# Nanobody substitutions against a Tsi6 domain-containing protein

The target was a Tsi6 domain-containing protein from Gammaproteobacteria, possibly a single domain of a longer chain. The site was a mostly helical surface mixing acidic residues and histidines with leucines and a tryptophan.

Target sequence: MTATDRLSLLQYEHLGLDDVAAAEFKVALGELRKLALGDRYEHHAALHLGDIAEAENRQQLDQTKNWGIGFLQGLTCAQTLTEEQVRALRGVFQAAAKRSLARMPG

Starting nanobody (VHH), 112 residues: EVQLVESGGGLVQAGGSLRLSCVASGIILSRPRMAWYRQPPGNERDWVATISPVSPGYADSVKGRFTVSRDNAKNTLYLQMNSLEPEDTATYYCWDMYNEIWGQGTLVTVSS

Co-folded model of the target and the binder:
Amino acid sequence: MTATDRLSLLQYEHLGLDDVAAAEFKVALGELRKLALGDRYEHHAALHLGDIAEAENRQQLDQTKNWGIGFLQGLTCAQTLTEEQVRALRGVFQAAAKRSLARMPG
Amino acid sequence: EVQLVESGGGLVQAGGSLRLSCVASGIILSRPRMAWYRQPPGNERDWVATISPVSPGYADSVKGRFTVSRDNAKNTLYLQMNSLEPEDTATYYCWDMYNEIWGQGTLVTVSS
């Protein structure tokens, strides 16, 4: 199995998302792809966006957000993306979390 | 070191059932999403099923016949395969999408 299989693994069907989560994921994925970060970063960022879109309550949302923050901190530490790229990616995660939160009752 | 070990494969006649296990070891496994893939002889690896905390997803070719489940206390992912067909013959792999780790695979052979 090679690195080229990452893109096929990011199809929403392979993530197992239900229809509501899939619709929110599609929006977030579109924003992510505009950043043109490359396959490796896109793959892992998309996994986090799927988790955020799938959250059903505040506890799950907080957990998935924290995983995303850890990923962003790792990217910052590794200095493999520019500060501007990491900031833009953080914005994509924040927007996804806002959409997921707005869907939640109470 | 993170490892995934599949087991439970073997030879079964068409219409039969098998249950595959994938045991994870190392520093894991609160991540919510893991998957099963399979590679038929001479072909590319195909998606079979994904488990998440909300609901599982399945490839159309296995819906209604295969069930994915997990036991987080045992760090184990399962694939229950019923009504097996010769076209299900493949090496089955579990996949940790987040760590990008494949197991070594377990061979399932379905004979007519």
């Amino acid at each position: 199995m090679t690195a080229t299989d990452r893109l096929s693994l990011l199809q929403y069907e392979h993530l197992g998302l239900d229809d509501v989560a899939a619709a929110e994921f599609k929006v977030a994925l579109g924003e992510l792809r505009k950043l043109a970060l490359g396959d490796r970063y896109e793959h892992h960022a998309a996994l986090h966006l799927g988790d955020i879109a799938e959250a059903e309550n505040r506890q799950q949302l907080d957990q998935t957000k924290n995983w995303g923050i850890g990923f962003l901190q790792g990217l910052t530490c590794a200095q493999t993306l520019t500060e501007e790229q990491v900031r833009a990616l953080r914005g994509v995660f924040q927007a996804a979390a806002k959409r997921s939160l707005a869907r939640m009752p109470g | 070191e993170v490892q995934l070990v599949e087991s439970g494969g073997g030879l079964v006649q068409a219409g039969g059932s098998l249950r595959l296990s994938c045991v994870a070891s190392g520093i894991i496994l609160s991540r919510p999403r893991m998957a099963w893939y399979r590679q038929p002889p001479g072909n590319e690896r195909d998606w079979v099923a994904t488990i998440s905390p909300v609901s599982p997803g399945y490839a159309d070719s296995v819906k209604g016949r295969f069930t994915v489940s997990r036991d987080n206390a045992k760090n184990t992912l399962y694939l229950q395969m019923n009504s097996l067909e010769p076209e299900d013959t493949a090496t089955y792999y579990c996949w940790d999408m987040y760590n990008e780790i494949w197991g070594q695979g377990t061979l399932v052979t379905v004979s007519s």

All structures and outcomes here were computed, and none was measured. Numbering runs sequentially along each chain, without an antibody scheme.

In the starting model, binder R33 in CDR1 formed salt bridges with target D51 and E54. Binder framework residues Y37 and W47, with T50 in CDR2, gathered around target H14, while CDR3 reached target R6, H43, H44 and L47. Each variant was built on the baseline, the best design up to that point, and compared with it.

## V54→F

For V54→F, the predicted binding verdict was favorable. The CDR2 valine had rested against target E54 and E56. Phenylalanine kept E54, left E56 and reached target D51, Q60 and T64, suggesting that the larger ring covered helical surface beyond valine's reach. Binder P53 also picked up target W67 as binder P32 lost it. This variant became the baseline.

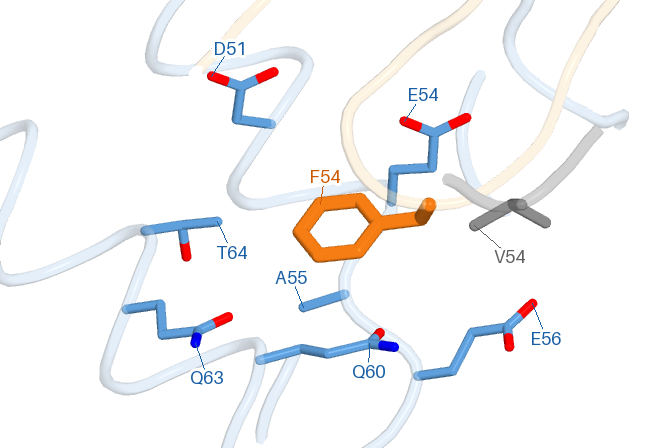
V54→F near target D51, E54, Q60 and T64, with the old side chain gray, the new one orange and target residues blue. The close-ups each come from a single predicted structure, whose polar contacts are dashed; a bond that most other predictions lack is treated as absent in the text.

## R31→H/S52→Y

R31→H/S52→Y rendered the binder much less potent in the prediction. In CDR1, histidine touched target W67 as arginine had. In CDR2, tyrosine traded serine's hydrogen bond with target E54 for one with target D51, and binder W47 lost its bond to the target H14 backbone. The bulky ring may have displaced its neighbors, though neither substitution was tested alone.

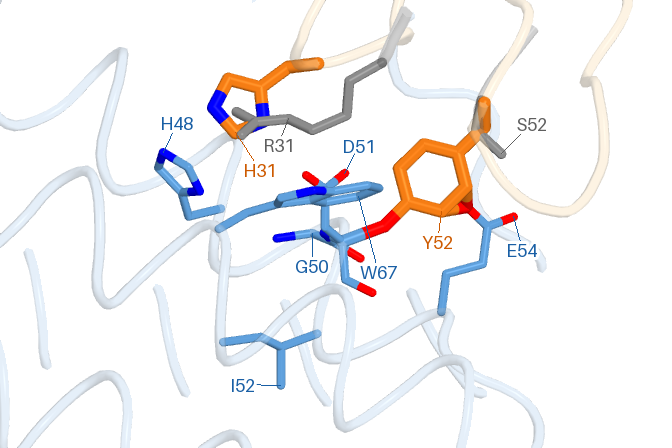
R31→H/S52→Y beside target D51, E54 and W67.

## S52→Y/E100→N

Placed in the baseline, S52→Y/E100→N shifted predicted binding sharply for the worse. Binder S52 had hydrogen-bonded to target E54, and E100 in CDR3 had paired with target R6 and bonded to H44. The variant could not be positioned reliably, so its contacts were unknown. A second setback involving Y52 hinted that this position had little room.

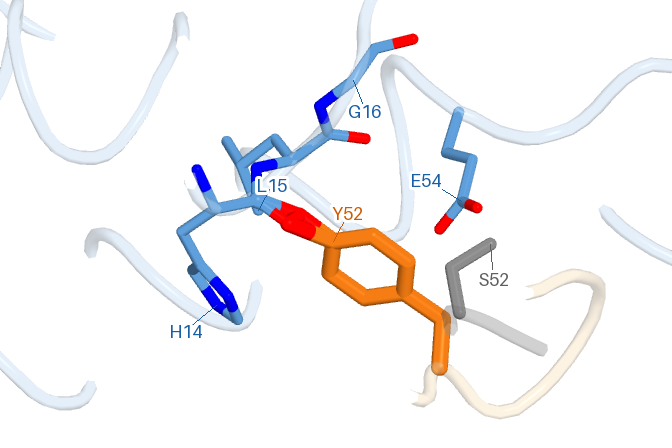
S52→Y with target H14, L15, G16 and E54.

## R31→K/T50→M

Checked in silico, R31→K/T50→M looked like a major downgrade. Lysine preserved the contact with target W67. Binder T50 had hydrogen-bonded to the target H14 backbone and touched L15 and G16, whereas methionine retained only L15. Binder W47 lost its backbone bond too. Methionine is longer and has no hydroxyl, which made it the likelier cause.

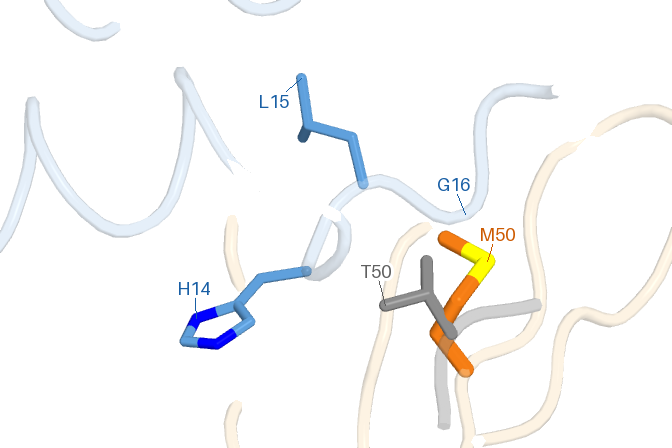
T50→M facing target H14, L15 and G16.

## R33→L/S55→P

The binder bearing R33→L/S55→P was predicted to engage the target far less tightly than the baseline. Binder R33 had bridged target D51 and E54 and bonded to the L15 backbone, while S55 in CDR2 only grazed target E54. No dependable binding geometry emerged. Leucine cannot make arginine's polar contacts, although proline might also have distorted CDR2.

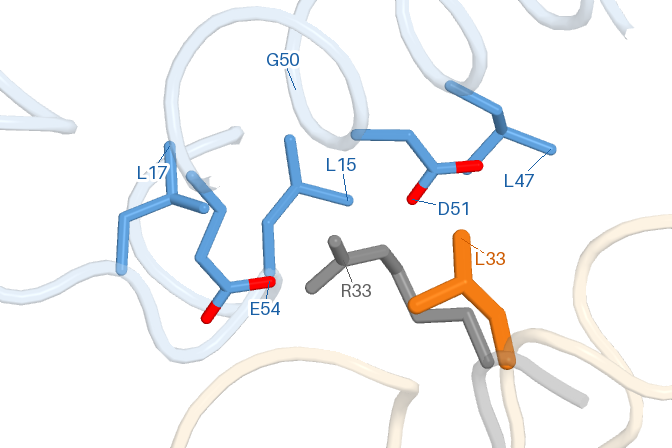
R33→L near target L15, D51 and E54, with the variant laid onto the earlier design's pose.

## M97→F/E100→R

The computed verdict on M97→F/E100→R, both in CDR3, was favorable. Phenylalanine kept methionine's contacts with target L15 and L47 and its backbone hydrogen bond to H43. The charge reversal at binder position 100 exchanged a salt bridge with target R6 for one with target D39, giving up the bond to H44. A rigid ring against the leucines and a cation beside the aspartate could each have helped. Both were carried forward.

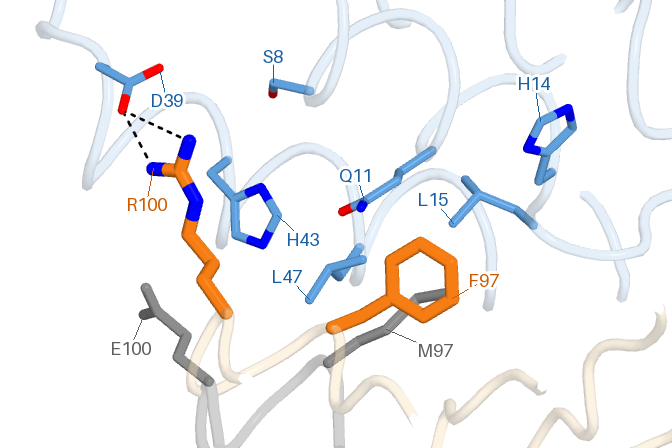
M97→F/E100→R among target L15, D39, H43 and L47.

## W95→N

W95→N left the binder about as potent as before in the model. The CDR3 tryptophan had made no consistent contact with the target, and asparagine added a hydrogen bond to target Q11. That bond may have been worth little more than the bonds to water it replaced. The baseline kept W95.

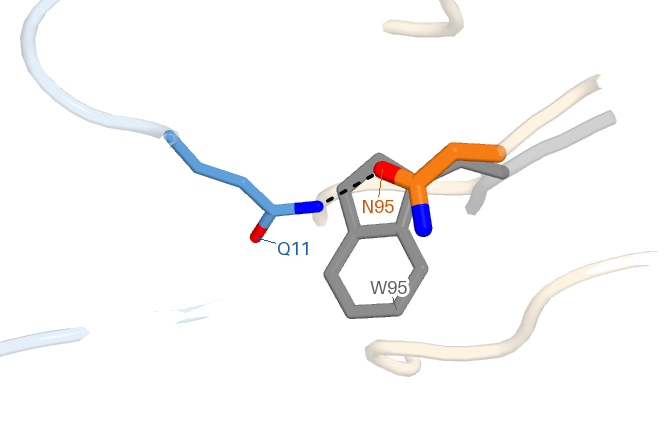
W95→N next to target Q11.

## R31→N/S55→Y

Introducing R31→N/S55→Y shifted predicted binding favorably. In the current baseline, binder R31 paired with target D51 and touched W67, and asparagine gave up both. At binder position 55, serine's hydrogen bond to target E54 gave way to a tyrosine lying against target E54, E56 and Q60 and bonding to E56 and Q60. This broader polar contact plausibly drove the gain, though it was not isolated. The pair entered the baseline.

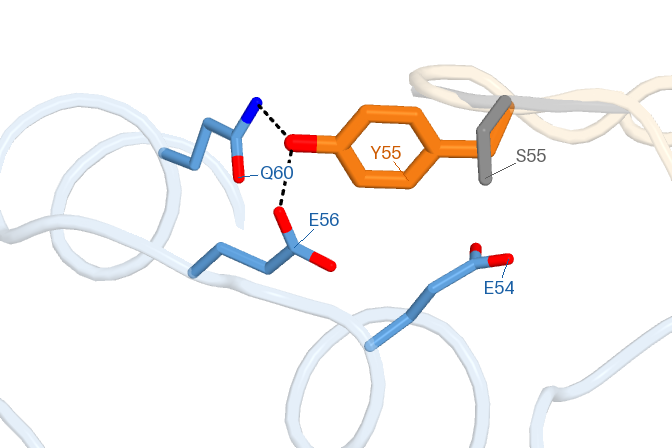
S55→Y alongside target E54, E56 and Q60.

## R33→K/R100→I

By computation, R33→K/R100→I was a steep downgrade. Lysine at binder position 33 held target D51 but lost E54 and L15. Isoleucine at position 100 touched target R6 and H43, forfeiting the D39 salt bridge and the hydrogen bond to H43. Polar contacts thus weakened in both CDR1 and CDR3, and either loss could have mattered.

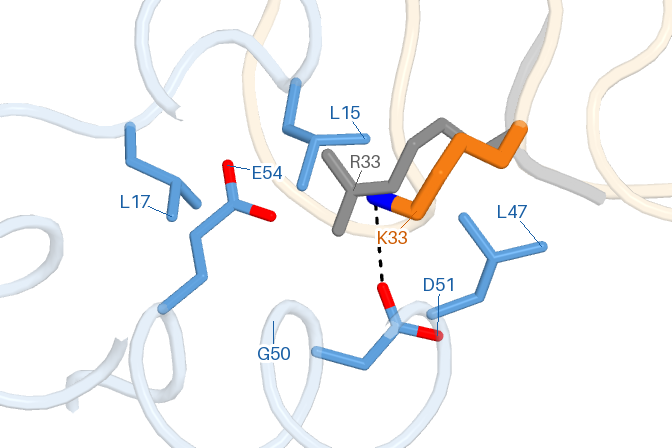
R33→K opposite target L15, D51 and E54.

## F54→N/Y98→H

With F54→N/Y98→H, the binder was expected to hold the target much less tightly. Binder F54 had covered target Q60, T64 and W67. Asparagine hydrogen-bonded to target Q60 and the E54 backbone but abandoned T64 and W67. In CDR3, histidine only brushed target H44 and L47, where tyrosine had sat firmly. The new hydrogen bonds apparently could not offset the lost packing.

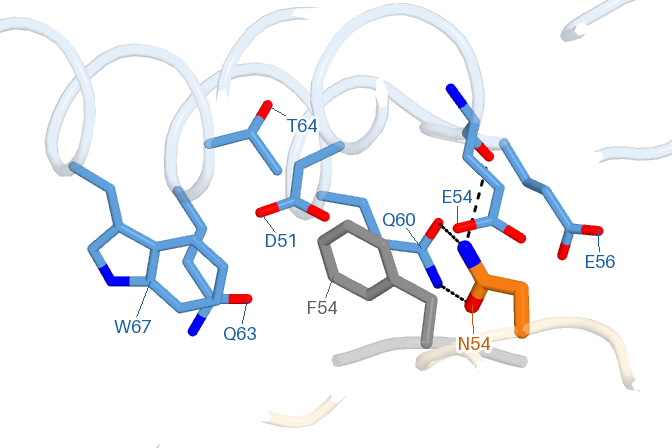
F54→N near target E54, Q60, T64 and W67.

## S52→D/F54→R

For S52→D/F54→R, the modelled verdict was strongly unfavorable. The binding orientation became too uncertain to read contacts from. Aspartate put a negative charge where binder S52 had bonded to target E54, inviting repulsion, and arginine removed the ring that had met target T64 and W67. Both explanations remained conjecture.

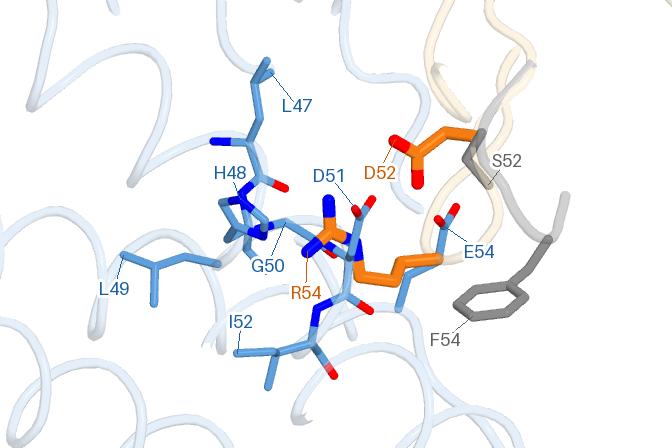
S52→D/F54→R near target D51 and E54, with the variant superimposed on the earlier design's pose.

## Y55→R

Y55→R made the binder neither clearly more nor less potent in the prediction. Arginine reached the same target residues as tyrosine, forming salt bridges with E54 and E56 and hydrogen bonds to Q60 and the E54 backbone. Charge pairing seemed to work about as well as a ring with a hydroxyl on this acidic patch. Y55 stayed.

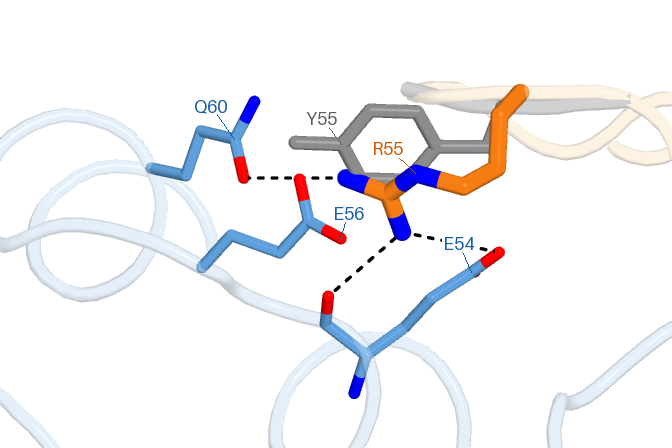
Y55→R beside target E54, E56 and Q60.

## F54→Y/G57→S

Added to the baseline, F54→Y/G57→S moved predicted binding far in the unfavorable direction. Tyrosine bonded to target Q63 and the Q60 backbone but lost phenylalanine's contact with W67. In the same loop, serine pressed against target G16, which glycine had scarcely reached, and binder W47 lost both G16 and its bond to the H14 backbone. Either the hydroxyl or crowding at position 57 could have shifted the fit.

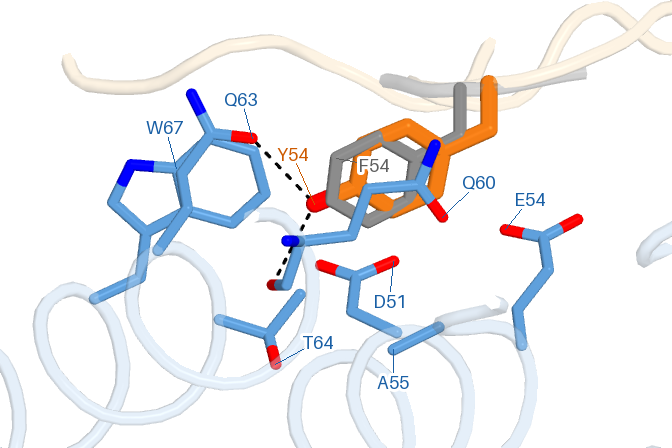
F54→Y among target Q60, Q63, T64 and W67.

## P53→A/Y98→E

In silico, P53→A/Y98→E looked like a wash. Alanine in CDR2 kept proline's contact with target W67 but not D51. Glutamate preserved tyrosine's contacts with target H44 and L47 and added a hydrogen bond to H44. Unless opposing effects cancelled, neither the proline nor an aromatic ring at binder position 98 was essential. The baseline was unchanged.

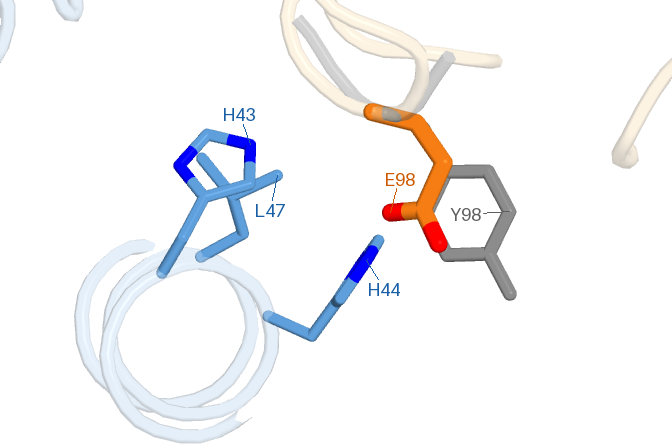
Y98→E against target H43, H44 and L47.

## P53→F/Y55→W

The binder carrying P53→F/Y55→W engaged the target less tightly than the baseline in the model. Phenylalanine, like alanine, kept target W67 and lost D51. Tryptophan stayed against target E54 and E56 but lost tyrosine's hydrogen bonds to E56 and Q60. Since the D51 loss had been tolerated before, the missing bonds were the likelier cause, although added bulk could have contributed.

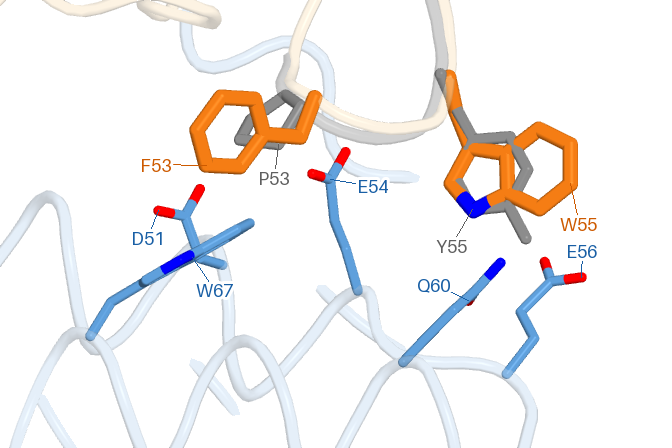
P53→F/Y55→W near target D51, E56, Q60 and W67.

## R33→K/R100→K

The predicted verdict on R33→K/R100→K was heavily unfavorable. Binder K33 paired with target D51 and touched L15, but lost E54 and the bond to the L15 backbone. Binder K100 still touched target H43, without bonding to it or pairing with D39. With both charges preserved, the result suggested that arginine's reach and branched hydrogen-bonding group mattered at one or both positions.

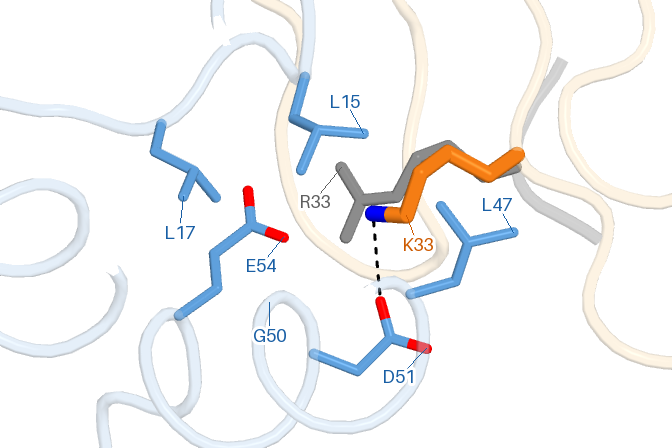
R33→K with target L15, D51 and E54.

## What the predictions favor at this site

The best design carried R31→N/V54→F/S55→Y/M97→F/E100→R. Its predicted binding was far better than that of the start, and its interface was modelled with confidence.

Final sequence: EVQLVESGGGLVQAGGSLRLSCVASGIILSNPRMAWYRQPPGNERDWVATISPFYPGYADSVKGRFTVSRDNAKNTLYLQMNSLEPEDTATYYCWDFYNRIWGQGTLVTVSS

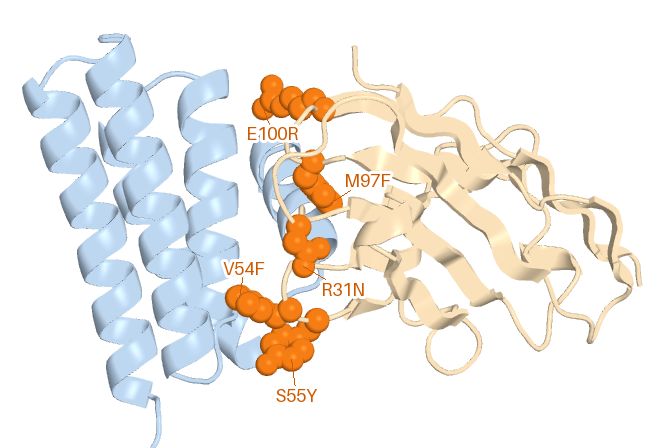
The whole final complex, with the target pale blue, the binder pale orange and side chains that differ from the start as orange spheres.

The predictions favor arginine at binder position 33, spanning target D51, E54 and the L15 backbone, and at position 100, reaching target D39 and H43. Around target H14, they favor retaining binder Y37, W47 and the short, polar T50, along with a small S52 bonded to target E54.

The preferred packing came from binder F54 against target Q60, T64 and W67, and F97 against target H14, L15 and L47. Binder position 55 suited a long hydrogen-bond donor, tyrosine or arginine, that reached target E56 and Q60. Position 98 accepted tyrosine or glutamate against target H44 and L47, and binder positions 31 and 95 needed no steady contact.

The models argue against lysine or aliphatic residues in place of the key arginines, bulk at binder positions 50 and 52, acid at 52, polar replacements for F54 and tryptophan at 55. These cautions came from paired substitutions, so individual blame remains uncertain. Extra hydrogen bonds alone did not reliably improve predicted binding.